Interviewer: What is the target?

Designer: Bacterial ribonuclease H, which cuts the RNA strand of RNA–DNA hybrids.

Interviewer: The target sequence is: MRKPVVEAYTDGACSGNPGPGGWGVLLRMGKHEKELKGGEAATTNQQMELQAAVEALKALTKPCRITIHSDSKYVVQGMNEWIHNWKKKGWKTAGKKPVSNLERWQELDTLAAKHEVTWQWVKGHSGHPENERADELARQGIPVG

The starting minibinder is: LSAKELFRLVFGPDFQEEKRYPYTSEADMPPAELARYRRRRAQKERDDRRAIRYALGGDPAQQ

Predicted starting complex, target first:
Amino acid sequence: MRKPVVEAYTDGACSGNPGPGGWGVLLRMGKHEKELKGGEAATTNQQMELQAAVEALKALTKPCRITIHSDSKYVVQGMNEWIHNWKKKGWKTAGKKPVSNLERWQELDTLAAKHEVTWQWVKGHSGHPENERADELARQGIPVG
Amino acid sequence: LSAKELFRLVFGPDFQEEKRYPYTSEADMPPAELARYRRRRAQKERDDRRAIRYALGGDPAQQ
Repeated sequence: MRKPVVEAYTDGACSGNPGPGGWGVLLRMGKHEKELKGGEAATTNQQMELQAAVEALKALTKPCRITIHSDSKYVVQGMNEWIHNWKKKGWKTAGKKPVSNLERWQELDTLAAKHEVTWQWVKGHSGHPENERADELARQGIPVG
Repeated sequence: LSAKELFRLVFGPDFQEEKRYPYTSEADMPPAELARYRRRRAQKERDDRRAIRYALGGDPAQQ
């Protein structure tokens, strides 16, 4: 069976560091879309960028070929470049410190392994409507307190 | 399977909406809103660069 082909546009937002934050996801298959959002009371920009990617993959009920678009080089470089070595070296950085956001990275890695994932970096502020919608969803997800 | 049926199979329940993205370009944002948007994105970019340096084992750029 051919894997379904999905586009995901993800973004995170945070009012502080740490502070209230939100994540947003726009999922697209052909002309059909699904929007997701959520938030956490005490989090960071990087945690919300990671969480958006996690939630995009959690939304898939079957193995897919998915492109995840993110304006976070941290997420994209982490999954494309660093993850392999982190797993081999017990989740430590080159400076022998524990990888920041370890649990979110581990969850993302586990979820990504179920699919054929392409990580695509998108330059922020470049007029990409889908990523701007994901940003709006992320902002909507920030808990109001 | 139709496209709608495939969508439902992958994403679950049969409620979905094709939604026109309501995005307004930066050129259409009021000046104060655009300024806040740009500041927030710049701060996120700075936080991202800091996180990358830490992931690569660098710490001197941290405060």

Where is the site?

Designer: The binder's first helix and following loop lie along the target's strands, around Met29 and Glu33. Its second helix runs from the target's acidic pocket of Asp11, Glu49 and Asp71 to an aromatic patch of Tyr74, Trp82 and Trp86. Nothing is measured in a lab: every structure and effect is a computed prediction. Each design is made from, and compared with, the best so far, the incumbent.

Interviewer: How would binding shift if the binder took on phenylalanine 7 to arginine and glutamate 17 to isoleucine?

Designer: It is predicted to weaken. Phe7 covers the target's Met29, His32, Glu33 and Lys34, while arginine keeps only Met29 and His32. Ile17 picks up His32. Losing the ring may be the cost, though the substitutions come together.

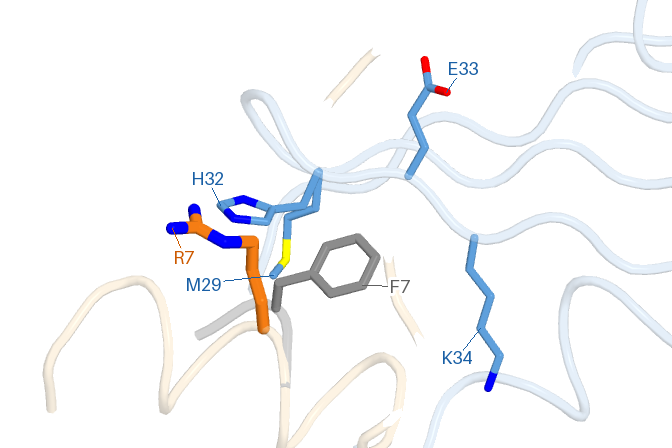
Phenylalanine 7 to arginine near target Met29 and His32, with the old side chain gray, the new orange and target residues blue. Throughout, dashed lines are the polar contacts of just the one model drawn; the discussion ignores those that don't recur across predictions.

Interviewer: Does binding survive glutamate 26 to arginine intact?

Designer: Yes, in the prediction, but without improving. Glu26 only grazes target His125. Arg26 makes a backbone hydrogen bond with target Glu132 but nears the like-charged Arg139, which may offset it.

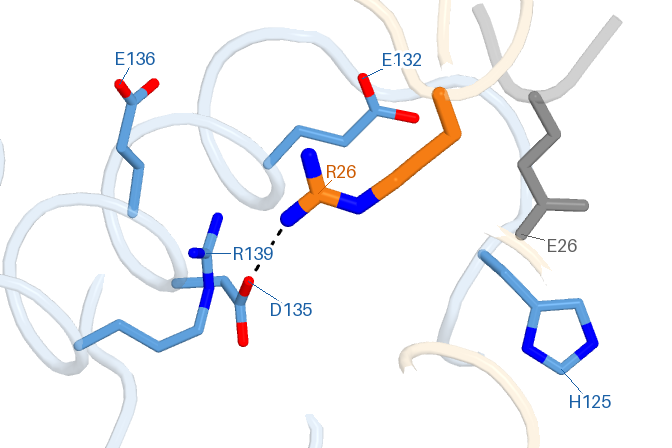
Glutamate 26 to arginine near target His125, Glu132 and Arg139.

Interviewer: Is arginine 40 to glutamine with alanine 55 to valine a gain or a loss?

Designer: A predicted gain, and the new incumbent. Gln40 gives up a salt bridge to target Asp135 but escapes repulsion from Arg139. Val55 brings more hydrophobic bulk to the target's Trp82 and Trp86 and adds a backbone hydrogen bond with Ala94. Either could be responsible.

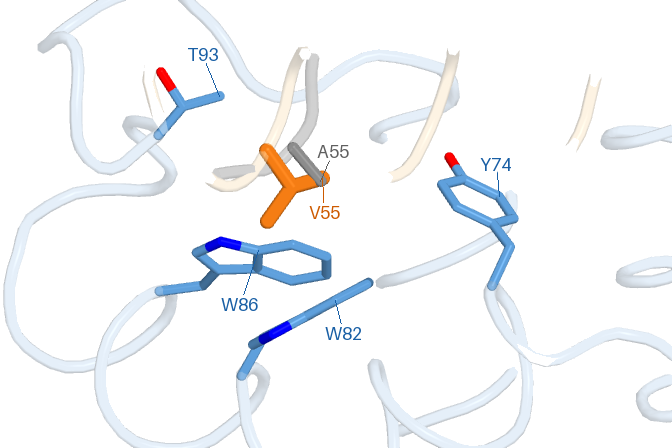
Alanine 55 to valine near target Trp82 and Trp86.

Interviewer: How would binding shift with alanine 51 to asparagine and tyrosine 54 to threonine?

Designer: It is predicted to weaken sharply, with no reliable placement of the binder. Ala51 nestles against target Gln46 and Tyr74, where a larger polar group may not fit. Tyr54 lies on target Thr93 and Lys97 and hydrogen-bonds to the Pro98 backbone, probably beyond threonine's reach.

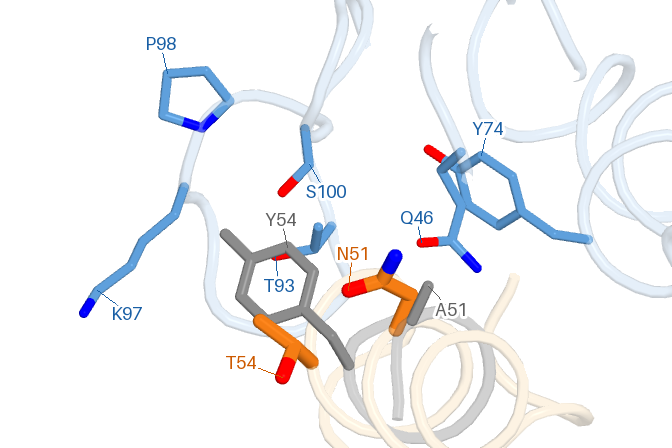
Alanine 51 to asparagine and tyrosine 54 to threonine near target Gln46, Tyr74, Lys97 and Pro98.

Interviewer: Does binding survive methionine 29 to glutamine and leucine 56 to phenylalanine?

Designer: No, predicted binding falls steeply, and the binder's position becomes uncertain. Its Met29 only brushes target Arg139, and its Leu56 skims Trp82 and Ala94. Such light contacts don't explain the loss.

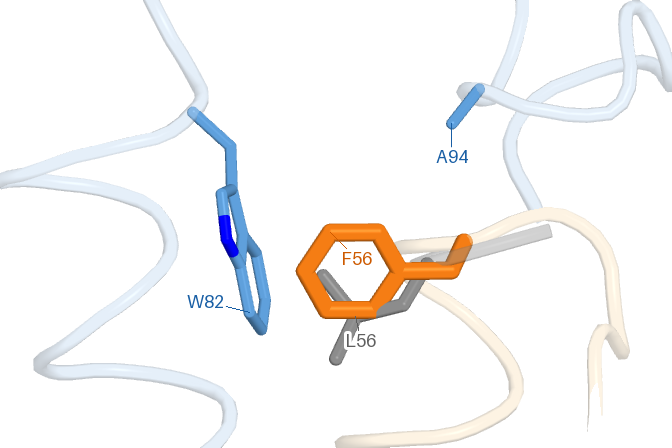
Leucine 56 to phenylalanine near target Trp82 and Ala94, with the variant laid onto the earlier pose.

Interviewer: Is aspartate 48 to glutamine a gain or a loss?

Designer: A computed gain, so it joins the incumbent. Asp48 hydrogen-bonds to target Gln46, Ser72 and the backbone of Lys73 and Tyr74. Gln48 keeps only the Lys73 bond and rests against that residue. Fewer bonds wouldn't suggest a gain, but shedding a negative charge near target Asp71 may help.

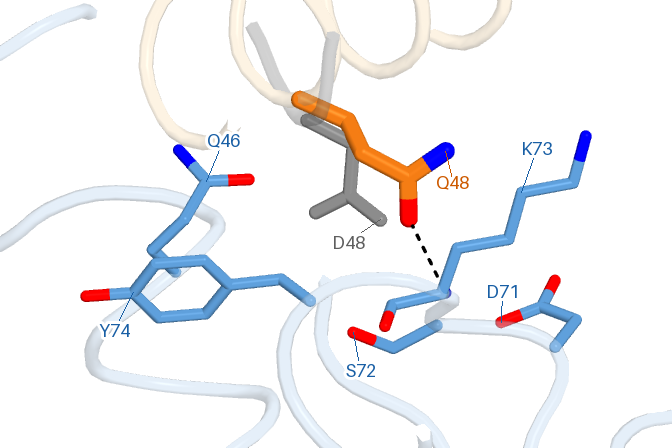
Aspartate 48 to glutamine near target Asp71, Ser72, Lys73 and Tyr74.

Interviewer: How would binding shift with glutamate 18 to asparagine and glutamine 63 to histidine?

Designer: It is expected to strengthen, and both are carried forward. Glu18 forms a salt bridge with target Arg28 but sits near the like-charged Glu33. Neutral Asn18 avoids that repulsion and hydrogen-bonds to the target backbone at Gly30 and His32. Neither residue at 63 makes lasting contact, so position 18 is the likelier cause, though it isn't isolated.

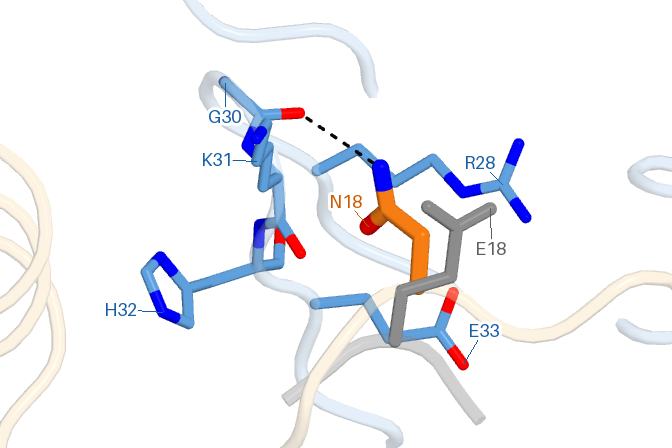
Glutamate 18 to asparagine near target Arg28, Gly30, His32 and Glu33.

Interviewer: Does binding survive leucine 9 to tyrosine intact?

Designer: Yes, the prediction is about level, so the incumbent stays. Both residues touch target Lys62 and bond through their backbone to Thr61. The ring also reaches target Met1 and Pro4, to no evident benefit.

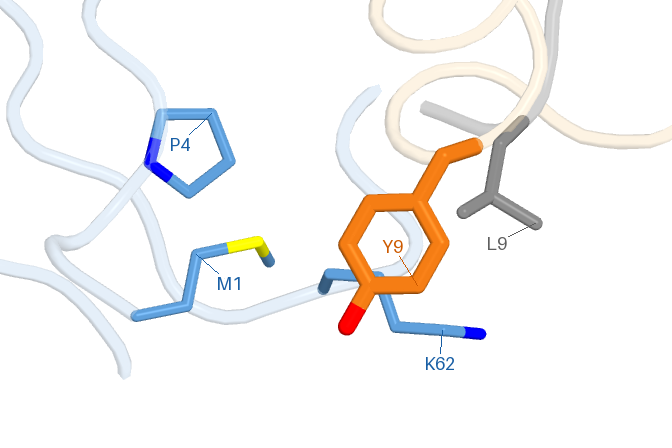
Leucine 9 to tyrosine near target Met1, Pro4 and Lys62.

Interviewer: Is phenylalanine 11 to leucine a gain or a loss?

Designer: A modelled gain, giving a new incumbent. Phe11 sits among the target's Val6, Leu27, Met29 and Leu60. Leucine leaves Val6 and Met29, adds Ala59 and keeps the backbone bond to Lys34. A smaller, flexible hydrophobe perhaps settles more easily here.

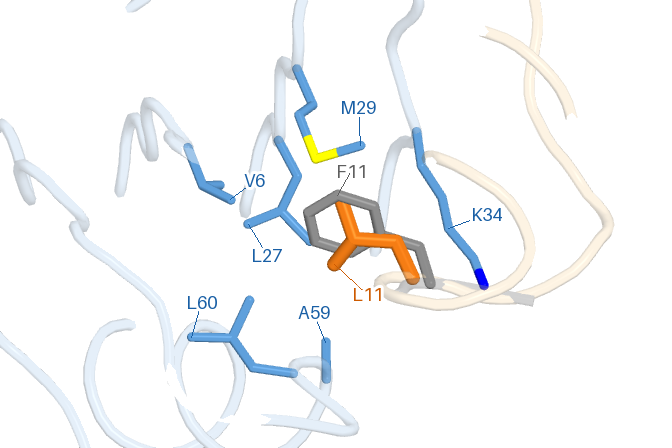
Phenylalanine 11 to leucine near target Leu27, Ala59 and Leu60.

Interviewer: How would binding shift with valine 10 to tyrosine?

Designer: It is not predicted to shift, so valine stays. Tyrosine keeps valine's contacts with target Pro4, Met29 and Lys62 and adds Cys64. The hydrogen bonds to Thr61 come from the binder's backbone, which may explain the tolerance.

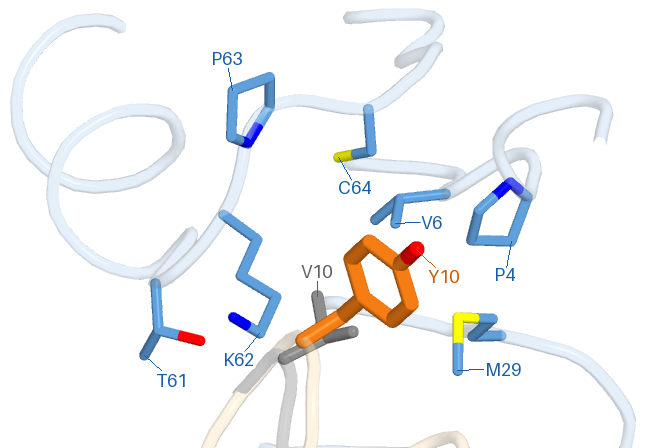
Valine 10 to tyrosine near target Pro4, Met29, Thr61 and Cys64.

Interviewer: Does binding survive lysine 19 to leucine intact?

Designer: No, it weakens in the prediction. Lys19 makes backbone hydrogen bonds with target Arg28 and Glu33, whereas leucine hardly meets Glu33. The binder's Gln16 also loses Glu33, suggesting the loop shifts.

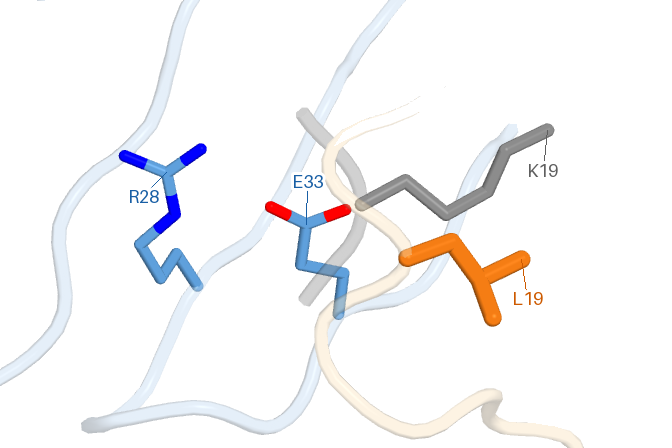
Lysine 19 to leucine near target Arg28 and Glu33.

Interviewer: Is tyrosine 21 to serine a gain or a loss?

Designer: A predicted loss. Tyr21 lies against target Leu26, Pro129 and Arg133 and hydrogen-bonds to Glu33 and Glu35. Serine holds none of these, presumably being too short.

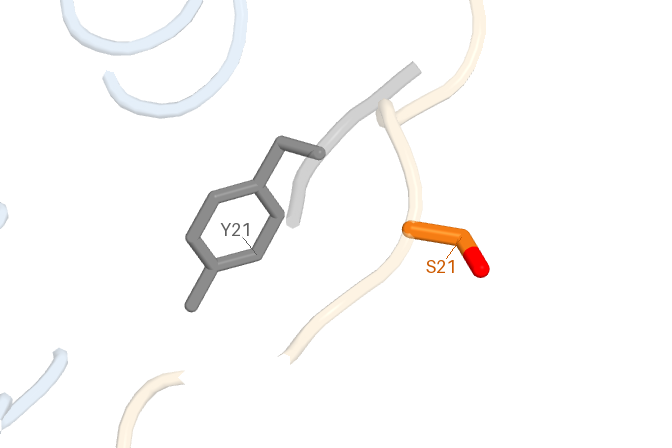
Tyrosine 21 to serine, with the old binder laid onto the new pose and no target residue close enough to draw.

Interviewer: How would binding shift with proline 22 to tyrosine and tyrosine 37 to glutamate?

Designer: Little change is expected, and neither is kept. Either residue at 22 merely grazes target Pro129. Position 37 trades a hydrogen bond and packing with target His125 for a salt bridge with Arg139, possibly an even exchange.

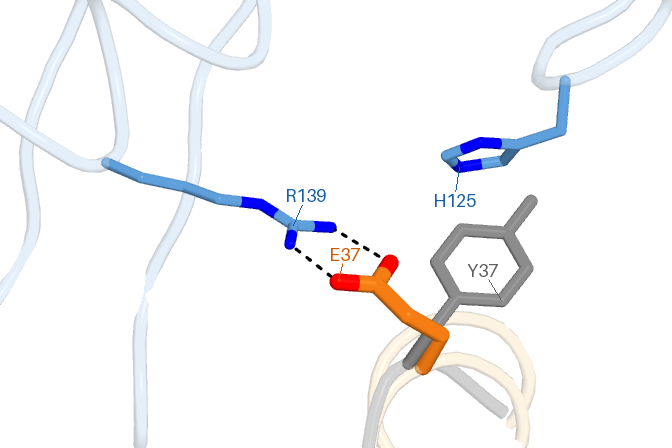
Tyrosine 37 to glutamate near target His125 and Arg139.

Interviewer: Does binding survive glutamate 17 to glutamine and glutamine 48 to methionine?

Designer: No, computed binding weakens. Position 17 stays on the fringe of the interface. Met48 touches target Ser72 and Lys73 but cannot make glutamine's hydrogen bond to the Lys73 backbone. That is a plausible cause, though the binder's Gln16 also loses target Glu33.

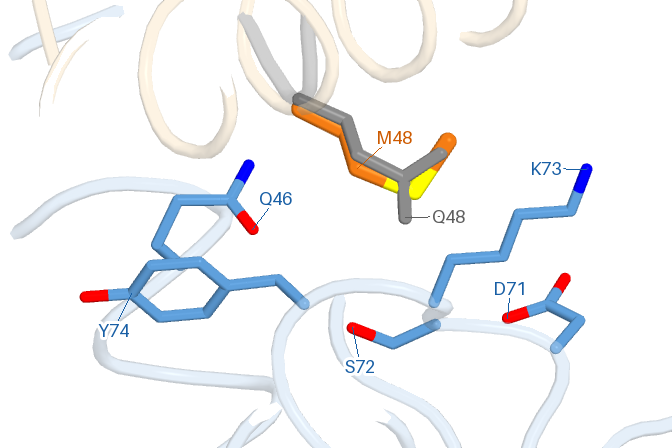
Glutamine 48 to methionine near target Ser72 and Lys73.

Interviewer: Is proline 22 to methionine a gain or a loss?

Designer: A modelled loss. Proline scarcely touches target Pro129, and methionine has no steady partner. The binder's Gln16 and Lys19 lose hydrogen bonds, so the loop may rearrange. Yet tyrosine was tolerated here alongside another substitution, so proline's rigidity isn't a full explanation.

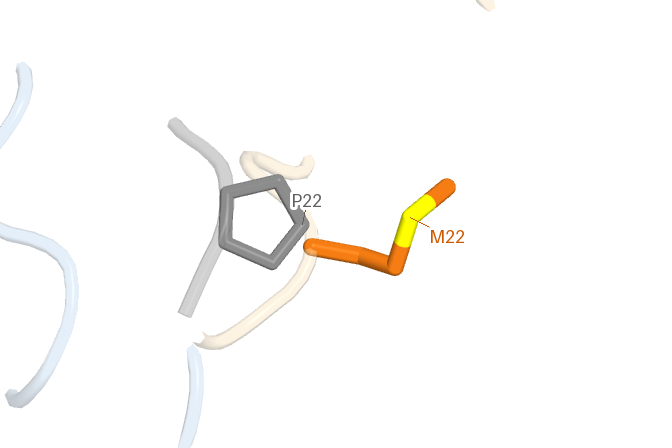
Proline 22 to methionine, with no target residue close enough to draw.

Interviewer: How would binding shift with leucine 9 to asparagine and asparagine 18 to alanine?

Designer: It is predicted to hold level, leaving the incumbent in place. Asn9 loses target Lys62 but keeps the backbone bond to Thr61. Ala18 loses asparagine's side-chain hydrogen bonds but keeps its packing and the backbone bond with target Lys31. Perhaps being rid of glutamate matters more than having asparagine.

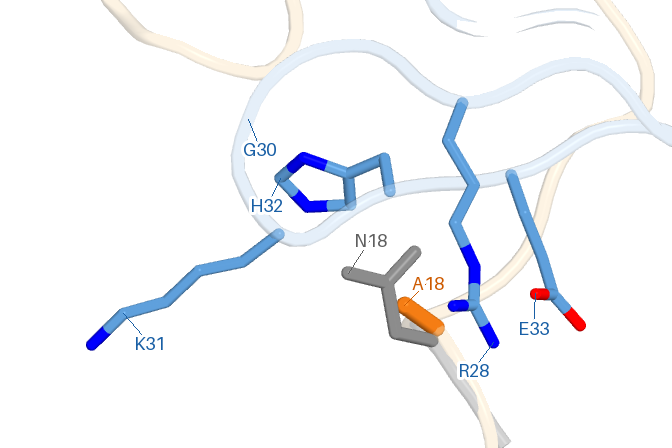
Asparagine 18 to alanine near target Arg28, Lys31 and His32.

Interviewer: Does binding survive glycine 12 to glutamine and tyrosine 21 to histidine?

Designer: No, it is expected to weaken. The binder's Gly12 only brushes target Lys34, and glutamine finds no lasting contact. His21, like serine, loses all of tyrosine's contacts, so a smaller ring seems insufficient, though position 12 may contribute.

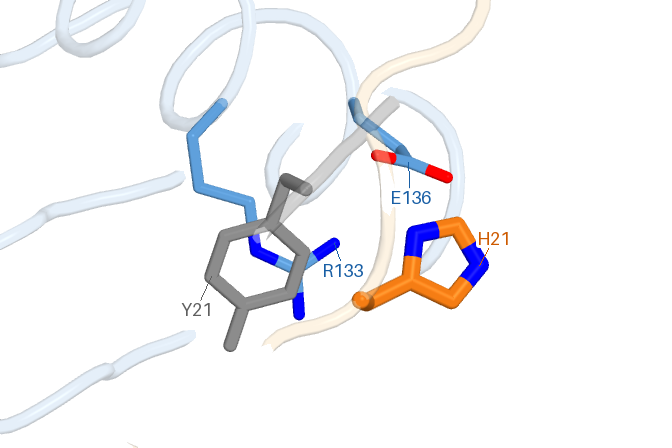
Tyrosine 21 to histidine near target Arg133 and Glu136, with the old binder laid onto the new pose.

Interviewer: Is phenylalanine 7 to histidine a gain or a loss?

Designer: A predicted loss. Histidine hydrogen-bonds to target His32 and the Met29 backbone but, like arginine, gives up Glu33 and Lys34. Polar bonds apparently don't replace phenylalanine's broad nonpolar face.

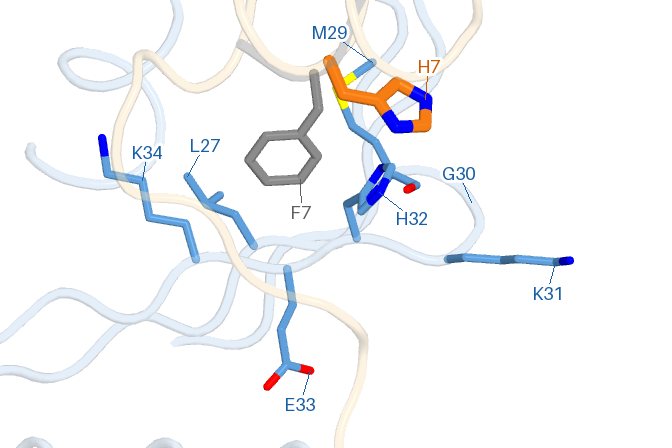
Phenylalanine 7 to histidine near target Met29, His32, Glu33 and Lys34.

Interviewer: Which design is best overall?

Designer: The incumbent carrying Leu11, Asn18, Gln40, Gln48, Val55 and His63. It is predicted to bind far better than the start, with a confidently modelled interface. Its sequence is: LSAKELFRLVLGPDFQENKRYPYTSEADMPPAELARYRRQRAQKERDQRRAIRYVLGGDPAQH

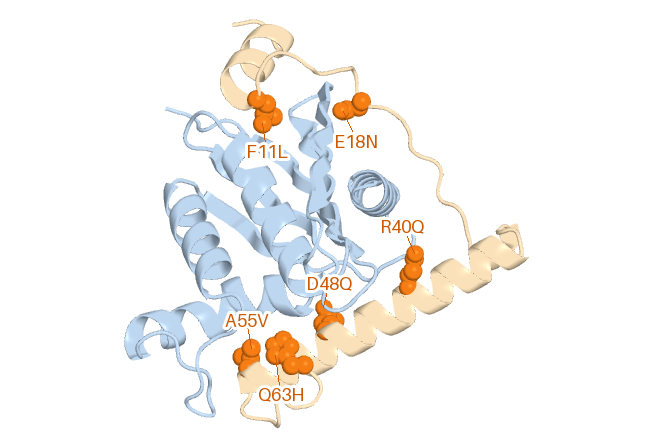
The final complex, with the target pale blue, the binder pale orange and side chains that differ from the start as orange spheres.

Interviewer: What does this target want from a binder?

Designer: Along the target's strands, the predictions favor nonpolar binder residues: phenylalanine at 7 and leucine at 11. Positions 9 and 10 bond through their backbone and tolerate other side chains. In the binder's loop, they favor a neutral residue at 18, lysine at 19 and tyrosine at 21.

On the second helix, the binder's Lys44 forms salt bridges in the acidic pocket, though no substitution tests it. The predictions favor a neutral hydrogen-bonding glutamine at 48, and the best design lines the aromatic patch and its rim with Ala51, Ile52, Tyr54 and Val55.

They disfavor polar replacements at 7, smaller residues at 21, methionine at 22 and, more tentatively, like charges facing the target's. The steepest predicted losses come from paired changes at binder positions 51 and 54, and at 29 and 56, so those are best approached one at a time.